The target was leucine-rich repeat-containing protein 6, a eukaryotic protein of which this sequence may be a single domain. The binding site spread across its strands and adjoining loops, from a largely polar region to a patch rich in leucine, valine and aromatic side chains.

Target sequence: MVRITEDMVRKRSEHNEMQISTLEEISLHQQDIERLEYLDKWCRDLKILYLQSNLIPKIENVGRLKKLEYINLALNNVEKIENLEGCESLKKLDLTVNFVGELTSVESLKGLYNFREL

The binder was a nanobody of 122 residues, which began as: EVQLQASGGGFVQPGGSLRLSCAASGATDSYAVMGWFRQAPGKEREFVSAIRLSRRSTHYYADSVKGRFTISRDNSKNTVYLQMNSLRAEDTATYYCAWLEYDEYGDLYEYWGQGTQVTVSS

In silico complex, binder last:
């Protein structure tokens, strides 16, 4: 099971002097991550979170990310939009190619897109 | 740059079967999605089926084809197949193979093959 690790996050904070608590943007794209966790503890200042092309089945453990404005969960396994109530600044959520809602729509490319501005 | 070669279209009677193939070359992203879309004359292009190329494959189907169509892949060749069973007249369309990938910062790249015609008629 591939989990988010502190080292994984810290490696992606080099332009922020290896300080993860004040990091405002991170990409964990294509890490085979199977669970969304820890970032609401370690990275409270995040505004932009890229998680596309992982194996995440559930939106969870993000409620303390009060500054989070955008999360990209495209190409994951998410089944339900939930647990975002605490993300008070959230403006944009990308769930393209997941298991949520109108994923099987008959419209052209929209059948693969579940893109939502809040 | 991804190049897609689709084949396997043809003429078939209602209730018949066809198998479409799509081979990708020039591709290196093992996290992409390959899929099939179709378009009948005068209609919008619509989603048919897709498969993720990640270590844990996930299969997607439009409601109109569930139970009749099966998408699969050959991991060694970057090739996907669409097995189409119990074909109906309304399945008549040009079928397009697509390759979808996201970069590190959320930009979507789409690559499309040329279509292959599927005609279901008595």
């Amino acid at each position: 099971m591939v989990r988010i690790t502190e080292d994984m996050v810290r490696k992606r904070s080099e332009h922020n002097e290896m300080q993860i608590s004040t990091l405002e943007e991170i990409s964990l794209h294509q890490q085979d991550i199977e669970r969304l966790e820890y970032l609401d503890k370690w990275c409270r200042d995040l505004k932009i979170l890229y998680l596309q092309s992982n194996l995440i089945p559930k939106i969870e453990n993000v409620g303390r990310l009060k500054k989070l404005e955008y999360i990209n969960l495209a190409l994951n396994n998410v089944e339900k939009i939930e647990n975002l109530e605490g993300c008070e600044s959230l403006k944009k959520l990308d769930l393209t190619v997941n298991f949520v809602g109108e994923l099987t729509s008959v419209e052209s490319l929209k059948g693969l897109y579940n893109f939502r501005e809040l | 740059e991804v190049q897609l070669q689709a084949s396997g279209g043809g003429f078939v009677q209602p209730g018949g079967s066809l198998r479409l193939s799509c081979a990708a070359s020039g591709a290196t992203d093992s996290y992409a999605v390959m899929g099939w879309f179709r378009q009948a004359p005068g209609k919008e292009r619509e989603f048919v089926s897709a498969i993720r190329l990640s270590r844990r494959s996930t299969h997607y189907y439009a409601d109109s084809v569930k139970g009749r169509f099966t998408i699969s892949r050959d991991n060694s060749k970057n090739t996907v197949y669409l097995q189409m069973n119990s074909l109906r007249a309304e399945d008549t369309a040009t079928y397009y193979c697509a390759w979808l990938e996201y970069d590190e910062y959320g930009d979507l790249y789409e690559y499309w093959g040329q279509g292959t015609q599927v005609t279901v008629s008595s």

Both chains are numbered sequentially, without an antibody numbering scheme. All structures and outcomes here were predicted by computation and may differ from real binding. Each round altered the template, meaning the best design up to that point.

Round 1 tried Y105H in the binder's CDR3 loop and brought no predicted difference from the template. Tyr105 had rested against the target's Tyr50. Histidine kept that contact and added a backbone hydrogen bond to the same residue, while the binder's Glu104 lost its packing against the target's Ser27. The smaller ring seemed an adequate substitute, but it was not adopted.

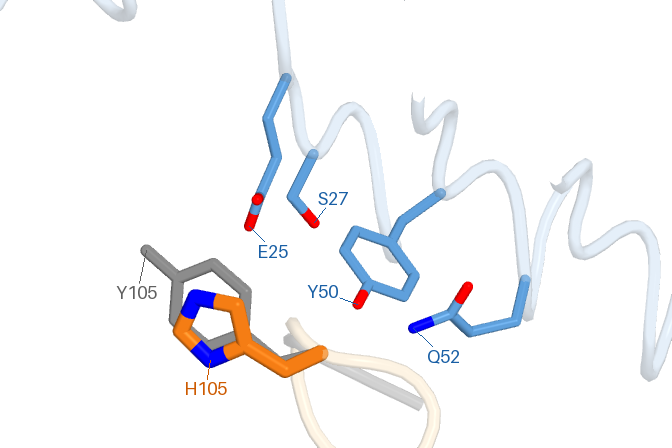
Y105H beside the target's Tyr50 and Gln52, with the old side chain in gray, the new one in orange and target residues in blue. Here and below, any dashes link polar atoms that lie close in one sampled model; some don't hold up in repeat predictions, and the text doesn't count them.

In round 2, E104M left the binder about equally potent in the prediction and was set aside. Glu104 had used its backbone to hydrogen-bond with the target's Ser27 and Gln52. Methionine preserved those bonds and also reached the target's His29, although the binder's Tyr31 and Arg52 lost some contact. Because backbone atoms did the bonding, the negative charge was probably dispensable.

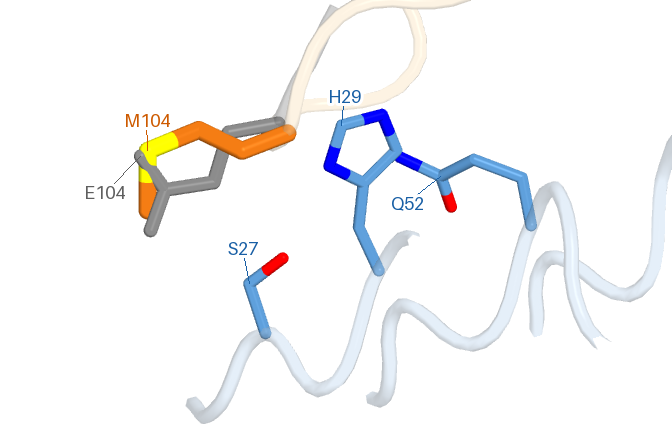
E104M with the target's Ser27, His29 and Gln52.

With Y102R in round 3, modelled binding deteriorated sharply. Tyr102 of CDR3 had lain against the target's Gln52, Ala74, Leu75 and Thr96, hydrogen-bonding to Thr96 and, through its backbone, to His29. The arginine variant could not be placed reliably, so its contacts were unknown. A flexible, charged chain was presumably a poor replacement for a flat ring on this partly nonpolar surface.

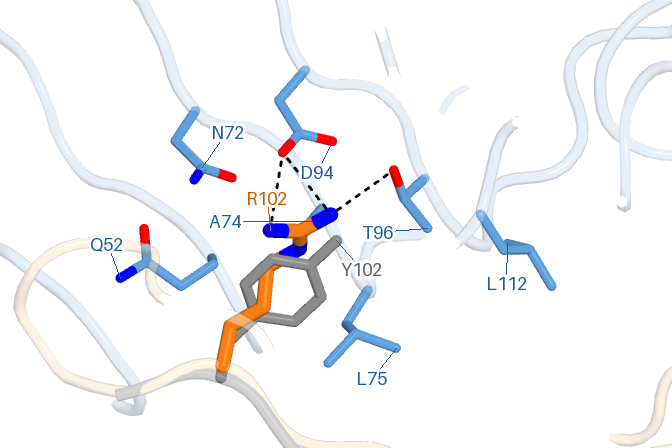
Y102R with the target's Gln52, Ala74, Leu75 and Thr96.

Round 4, R56H in CDR2, was predicted to be neutral, and the template stood. Both arginine and histidine leaned on the target's Leu55, suggesting that either could supply the surface needed there. Nearby, the binder's Tyr31 and Arg52 gave up some contacts at no evident cost.

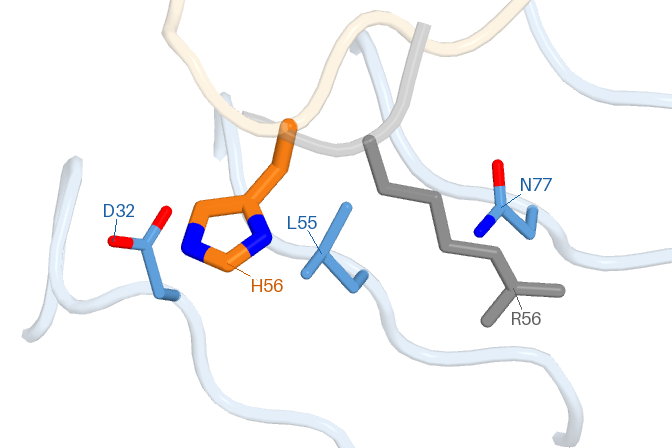
R56H with the target's Asp32, Leu55 and Asn77.

Relative to the template, R52M in round 5 made the computed interaction neither stronger nor weaker. Arg52 of CDR2 had hydrogen-bonded to the target's Asn77 and to the backbone of Asn54, Leu75 and Asn76. Methionine retained only the packing against Leu75. Hydrogen bonds at an interface replace bonds to water, which may explain why this network seemed worth so little. Arginine stayed.

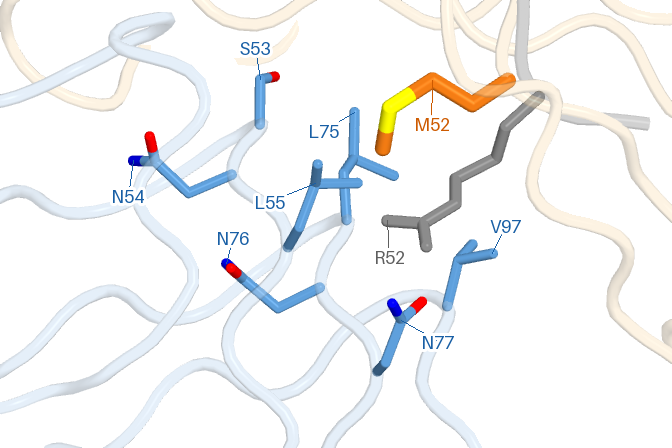
R52M with the target's Asn54, Leu75, Asn76 and Asn77.

Round 6 combined Y31F, S54D, Y105M and E110R, and gave a large predicted regression. Tyr31 of CDR1 had hydrogen-bonded to the target's Asp32 and the backbone of Gln30, which phenylalanine's side chain cannot do. The binder's Tyr105 had met Tyr50, whereas its Ser54 and Glu110 had only grazed the target. No trustworthy complex emerged, and no single change could be blamed.

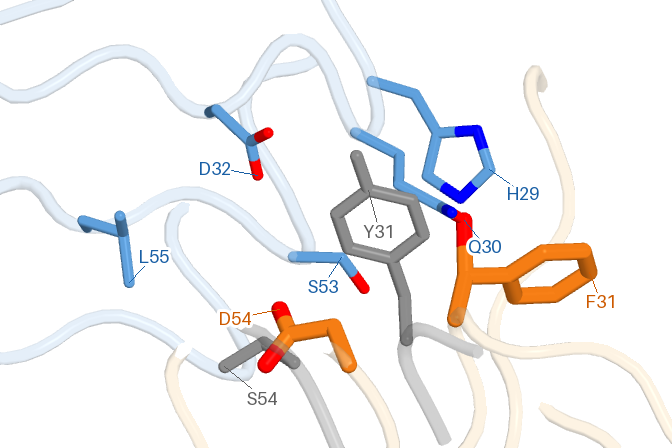
Y31F and S54D with the target's Gln30, Asp32, Ser53 and Leu55.

G106D, in round 7, rendered the binder less potent in the prediction. Gly106 of CDR3 had skimmed the target's Tyr50, Gln52 and Asn72. Aspartate pressed against Tyr50 and hydrogen-bonded to the target's Tyr70, but the binder's Arg52 lost its bond to Asn76 and its Arg55 lost a salt bridge to Asp32. Despite the new contacts, the loop may have sat better with glycine's small size and flexibility.

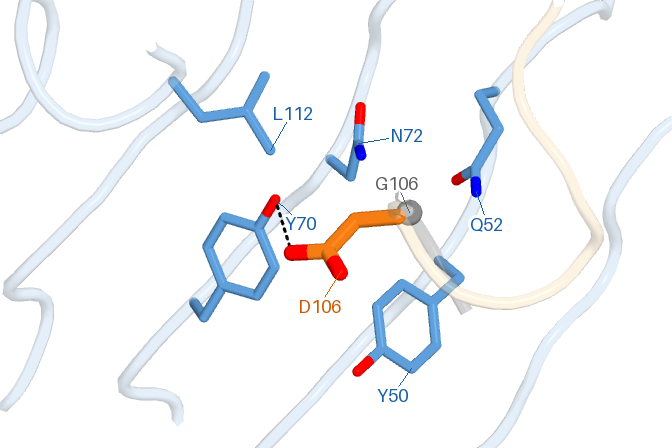
G106D with the target's Tyr50, Gln52, Tyr70 and Asn72.

With D103S in round 8, modelled binding improved, and this design became the template. Aspartate and serine made the same backbone hydrogen bond to the target's Gln52, so the contacts did not explain the gain. One possibility is that a small neutral side chain was easier to accommodate than a charge with no partner on the target.

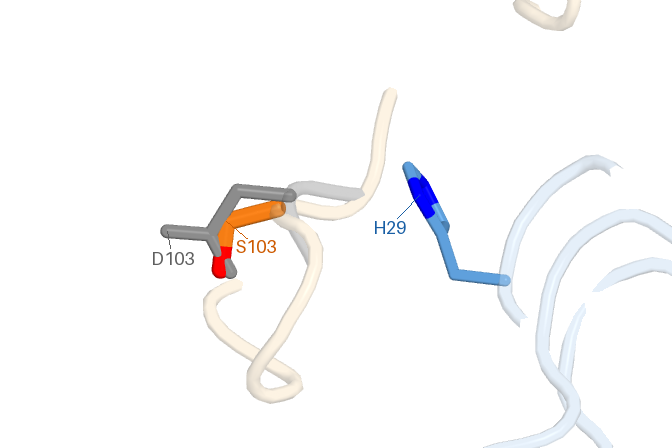
D103S beside the target's His29.

Round 9, R52D, came out neutral in the prediction and was not kept. In the new template, Arg52 bonded to the backbone of the target's Asn54 and Leu75, whereas aspartate made no lasting contact. The binder's Arg56 also lost a salt bridge to Glu34, and its Tyr60 parted from Asn98. Tolerance of both methionine and a reversed charge suggested that position 52 contributed little overall.

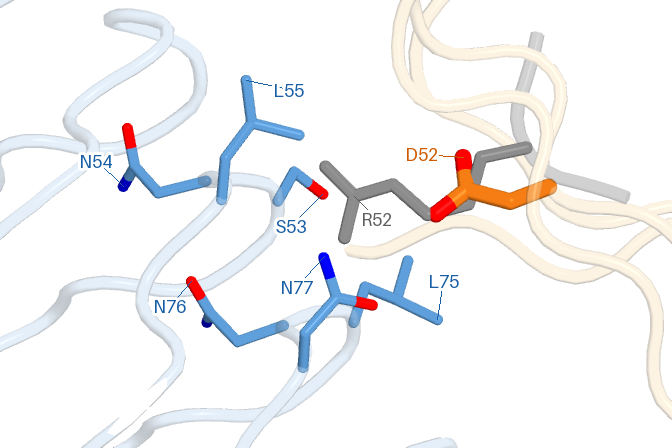
R52D with the target's Asn54, Leu75, Asn76 and Asn77.

Relative to the template, L100F in round 10 weakened the computed interaction. Leu100 of CDR3 had nestled against the target's helical Leu112. Phenylalanine merely brushed the target's Tyr113, and the binder's framework Tyr60 lost contact with Val97 and Asn98. Both side chains are hydrophobic, so the likely problem was shape, with the larger, rigid ring fitting less well.

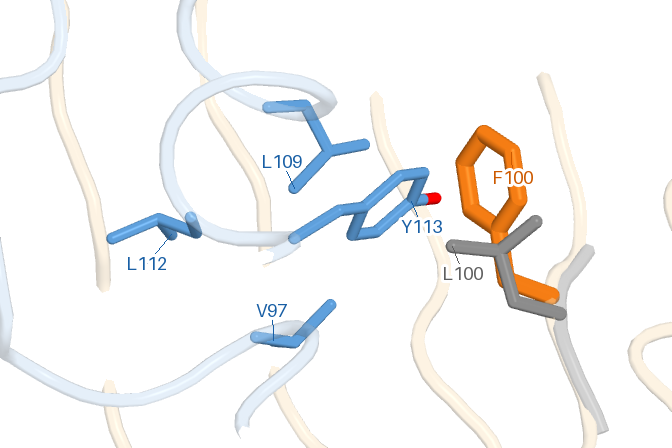
L100F with the target's Val97, Leu109, Leu112 and Tyr113.

Round 11 brought together R52I, R55N, R56Y and Y102V, for a large predicted regression. Ile52 and Asn55 made no persistent contact, and Tyr56 kept the target's Leu55 but gave up the salt bridge to Glu34. Val102 still touched the target's Gln52 and Leu75, yet lost Ala74 and tyrosine's hydrogen bonds to Asp94 and Thr96. The binder shifted, gaining contact with the target's Phe99 while its Phe47 left Leu112. Losing Tyr102 was a plausible cause given round 3, though it was not isolated here.

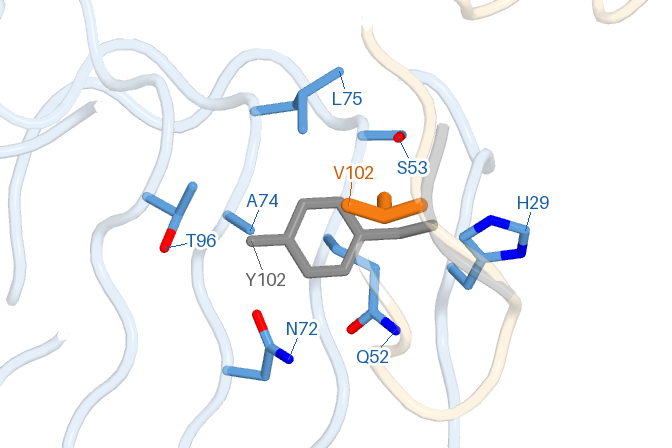
Y102V with the target's Gln52, Ala74, Leu75 and Thr96.

In round 12, Y31F, R52Y, T58I and Y105S lowered the binder's expected potency. Tyr52 spread across the target's Leu75, Asn76 and Phe99, with hydrogen bonds to the backbone of Asn76 and Val97. However, Phe31 lost the target's Asp32, Ile58 left Phe99, and Ser105 scarcely reached Tyr50. The binder's Phe47 and Tyr60 also came away from Leu112 and Val97, respectively. These scattered losses may have outweighed the gains.

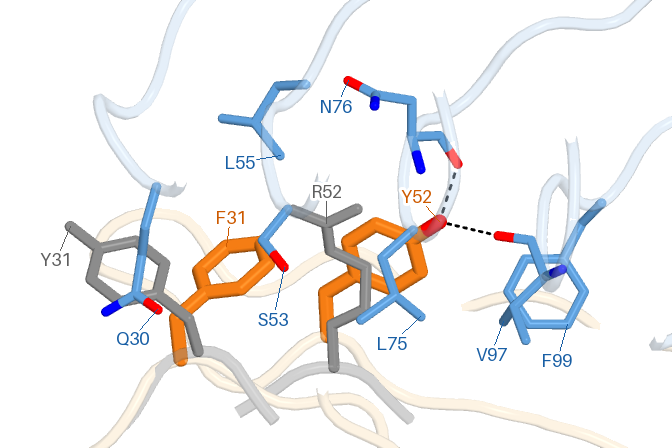
R52Y and Y31F with the target's Gln30, Ser53, Leu75, Asn76 and Phe99.

With S54Y, R55N, Y102D and E110F in round 13, modelled binding deteriorated. Asp102 turned toward the target's polar His29, Gln30 and Ser53, abandoning Ala74, Leu75 and Thr96. Tyr54 made only glancing contact, Asn55 lost the salt bridge to Asp32, and Phe110 met the target's Arg116. The binder moved, and its framework Phe37 left Leu109 and Leu112. New polar bonds apparently did not compensate for the lost packing, although the changes could not be separated.

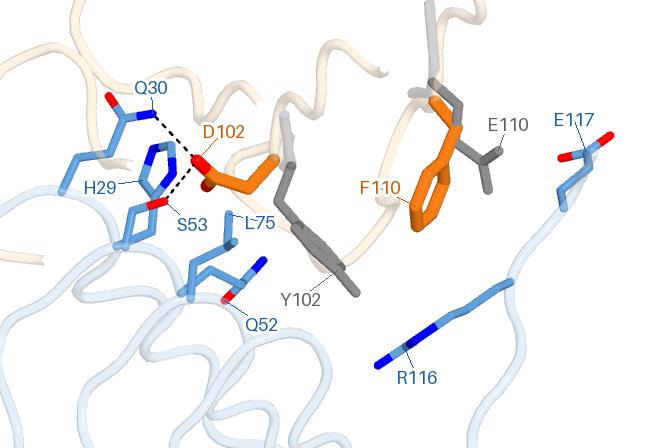
Y102D and E110F with the target's His29, Gln30, Ser53 and Arg116.

Round 14, comprising Y31N, T58R, Y105T and G106H, was a major setback in the prediction. It removed the rings that had met the target's Gln30 and Tyr50, put a charge where Thr58 had touched Phe99, and added bulk at Gly106. Any of these might have disturbed the fit, but the modelled complex was too uncertain to show which.

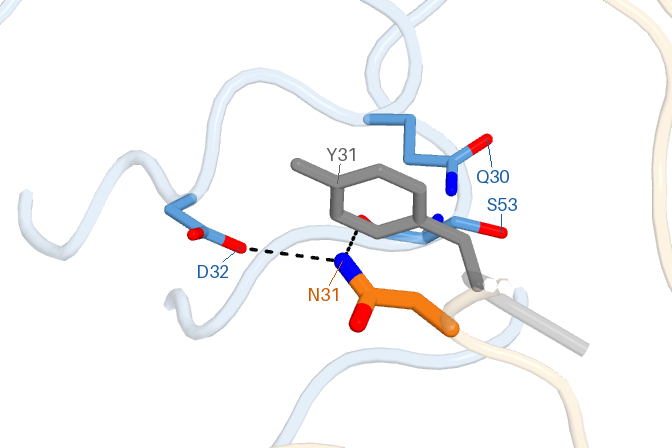
Y31N with the target's Gln30, Asp32 and Ser53.

Relative to the template, S30G, E101S, Y105H and L108P in round 15 strengthened the computed interaction, and all were carried forward. Position 30 stayed clear of the target, and Ser101 lightly touched Gln30. His105 and Pro108 preserved their predecessors' contacts with the target's Tyr50 and Tyr113, respectively. The binder's Asp29, Tyr31 and Arg55 actually lost polar bonds to Gln30 or Asp32, so the contacts offered no clear explanation. Proline may have stiffened CDR3, or shedding another unpaired acid may have helped. Y105H alone had been neutral earlier, and no change could be credited individually.

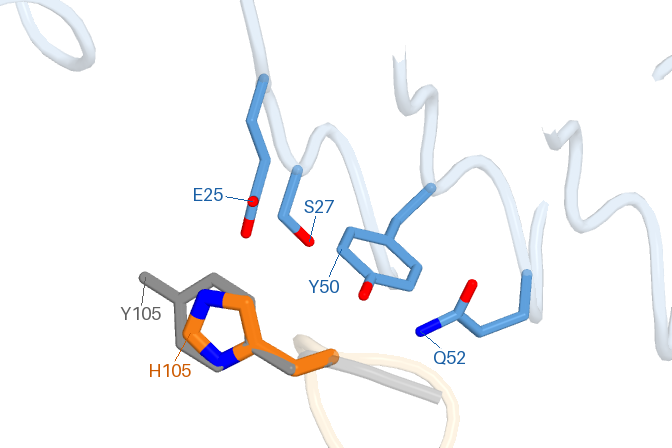
Y105H with the target's Glu25, Ser27, Tyr50 and Gln52.

Round 16 tested S54N, S103D, H105Y and E110A, and gave a predicted regression from the template. Asn54 settled against the target's Leu55, and Asp103 kept the backbone bond to Gln52, but Tyr105 lacked histidine's backbone bond to Tyr50. Ala110 touched the target's Leu112 while giving up glutamate's hydrogen bonds to Ser108 and Tyr113, and the binder shifted. Those losses or the restored charge at position 103 could have been responsible.

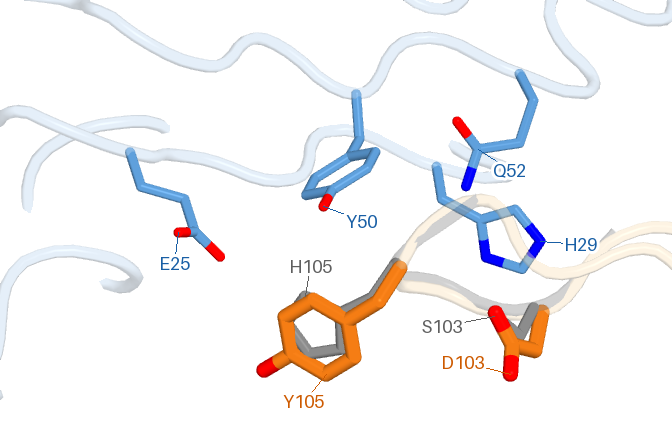
H105Y and S103D with the target's His29, Tyr50 and Gln52.

The best design overall came from round 15 and carried S30G, E101S, D103S, Y105H and L108P. It was predicted to bind far better than the starting nanobody, with moderate confidence in the modelled interface.

Final sequence: EVQLQASGGGFVQPGGSLRLSCAASGATDGYAVMGWFRQAPGKEREFVSAIRLSRRSTHYYADSVKGRFTISRDNSKNTVYLQMNSLRAEDTATYYCAWLSYSEHGDPYEYWGQGTQVTVSS

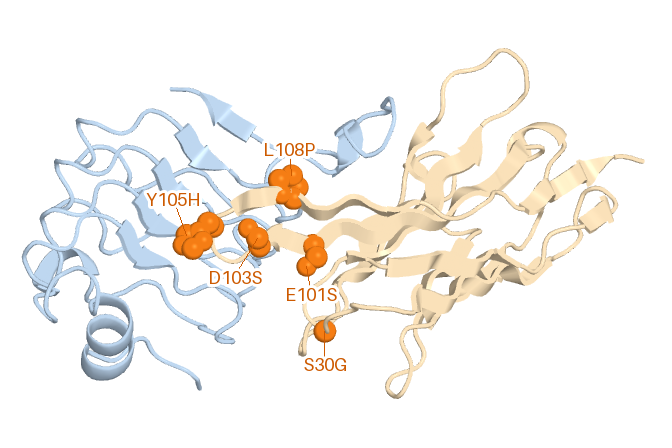
The final complex, with the target in pale blue, the binder in pale orange and the side chains that differ from the start as orange spheres.

For this target, the predictions favored a binder anchored by Tyr102, its ring against the target's Gln52, Ala74, Leu75 and Thr96. Binder residues 103 to 105 supplied backbone hydrogen bonds to Ser27, Tyr50 and Gln52. Serine was preferred to aspartate at 103, glutamate or methionine served at 104, and either histidine or tyrosine suited 105. The binder's Phe37, Phe47, Tyr60 and Leu100 covered the hydrophobic patch around the target's Val97, Phe99, Leu103, Leu109 and Leu112. Tyr31, Pro108 and Glu110 also made contact, though their individual worth was untested, while positions 52 and 56 tolerated the single substitutions tried.

The predictions argued against replacing Tyr102, enlarging Leu100 to phenylalanine or putting aspartate at Gly106. They favored preserving aromatic and hydrophobic packing and trimming unpaired negative charge from CDR3, since extra hydrogen bonds alone did not reliably improve a design.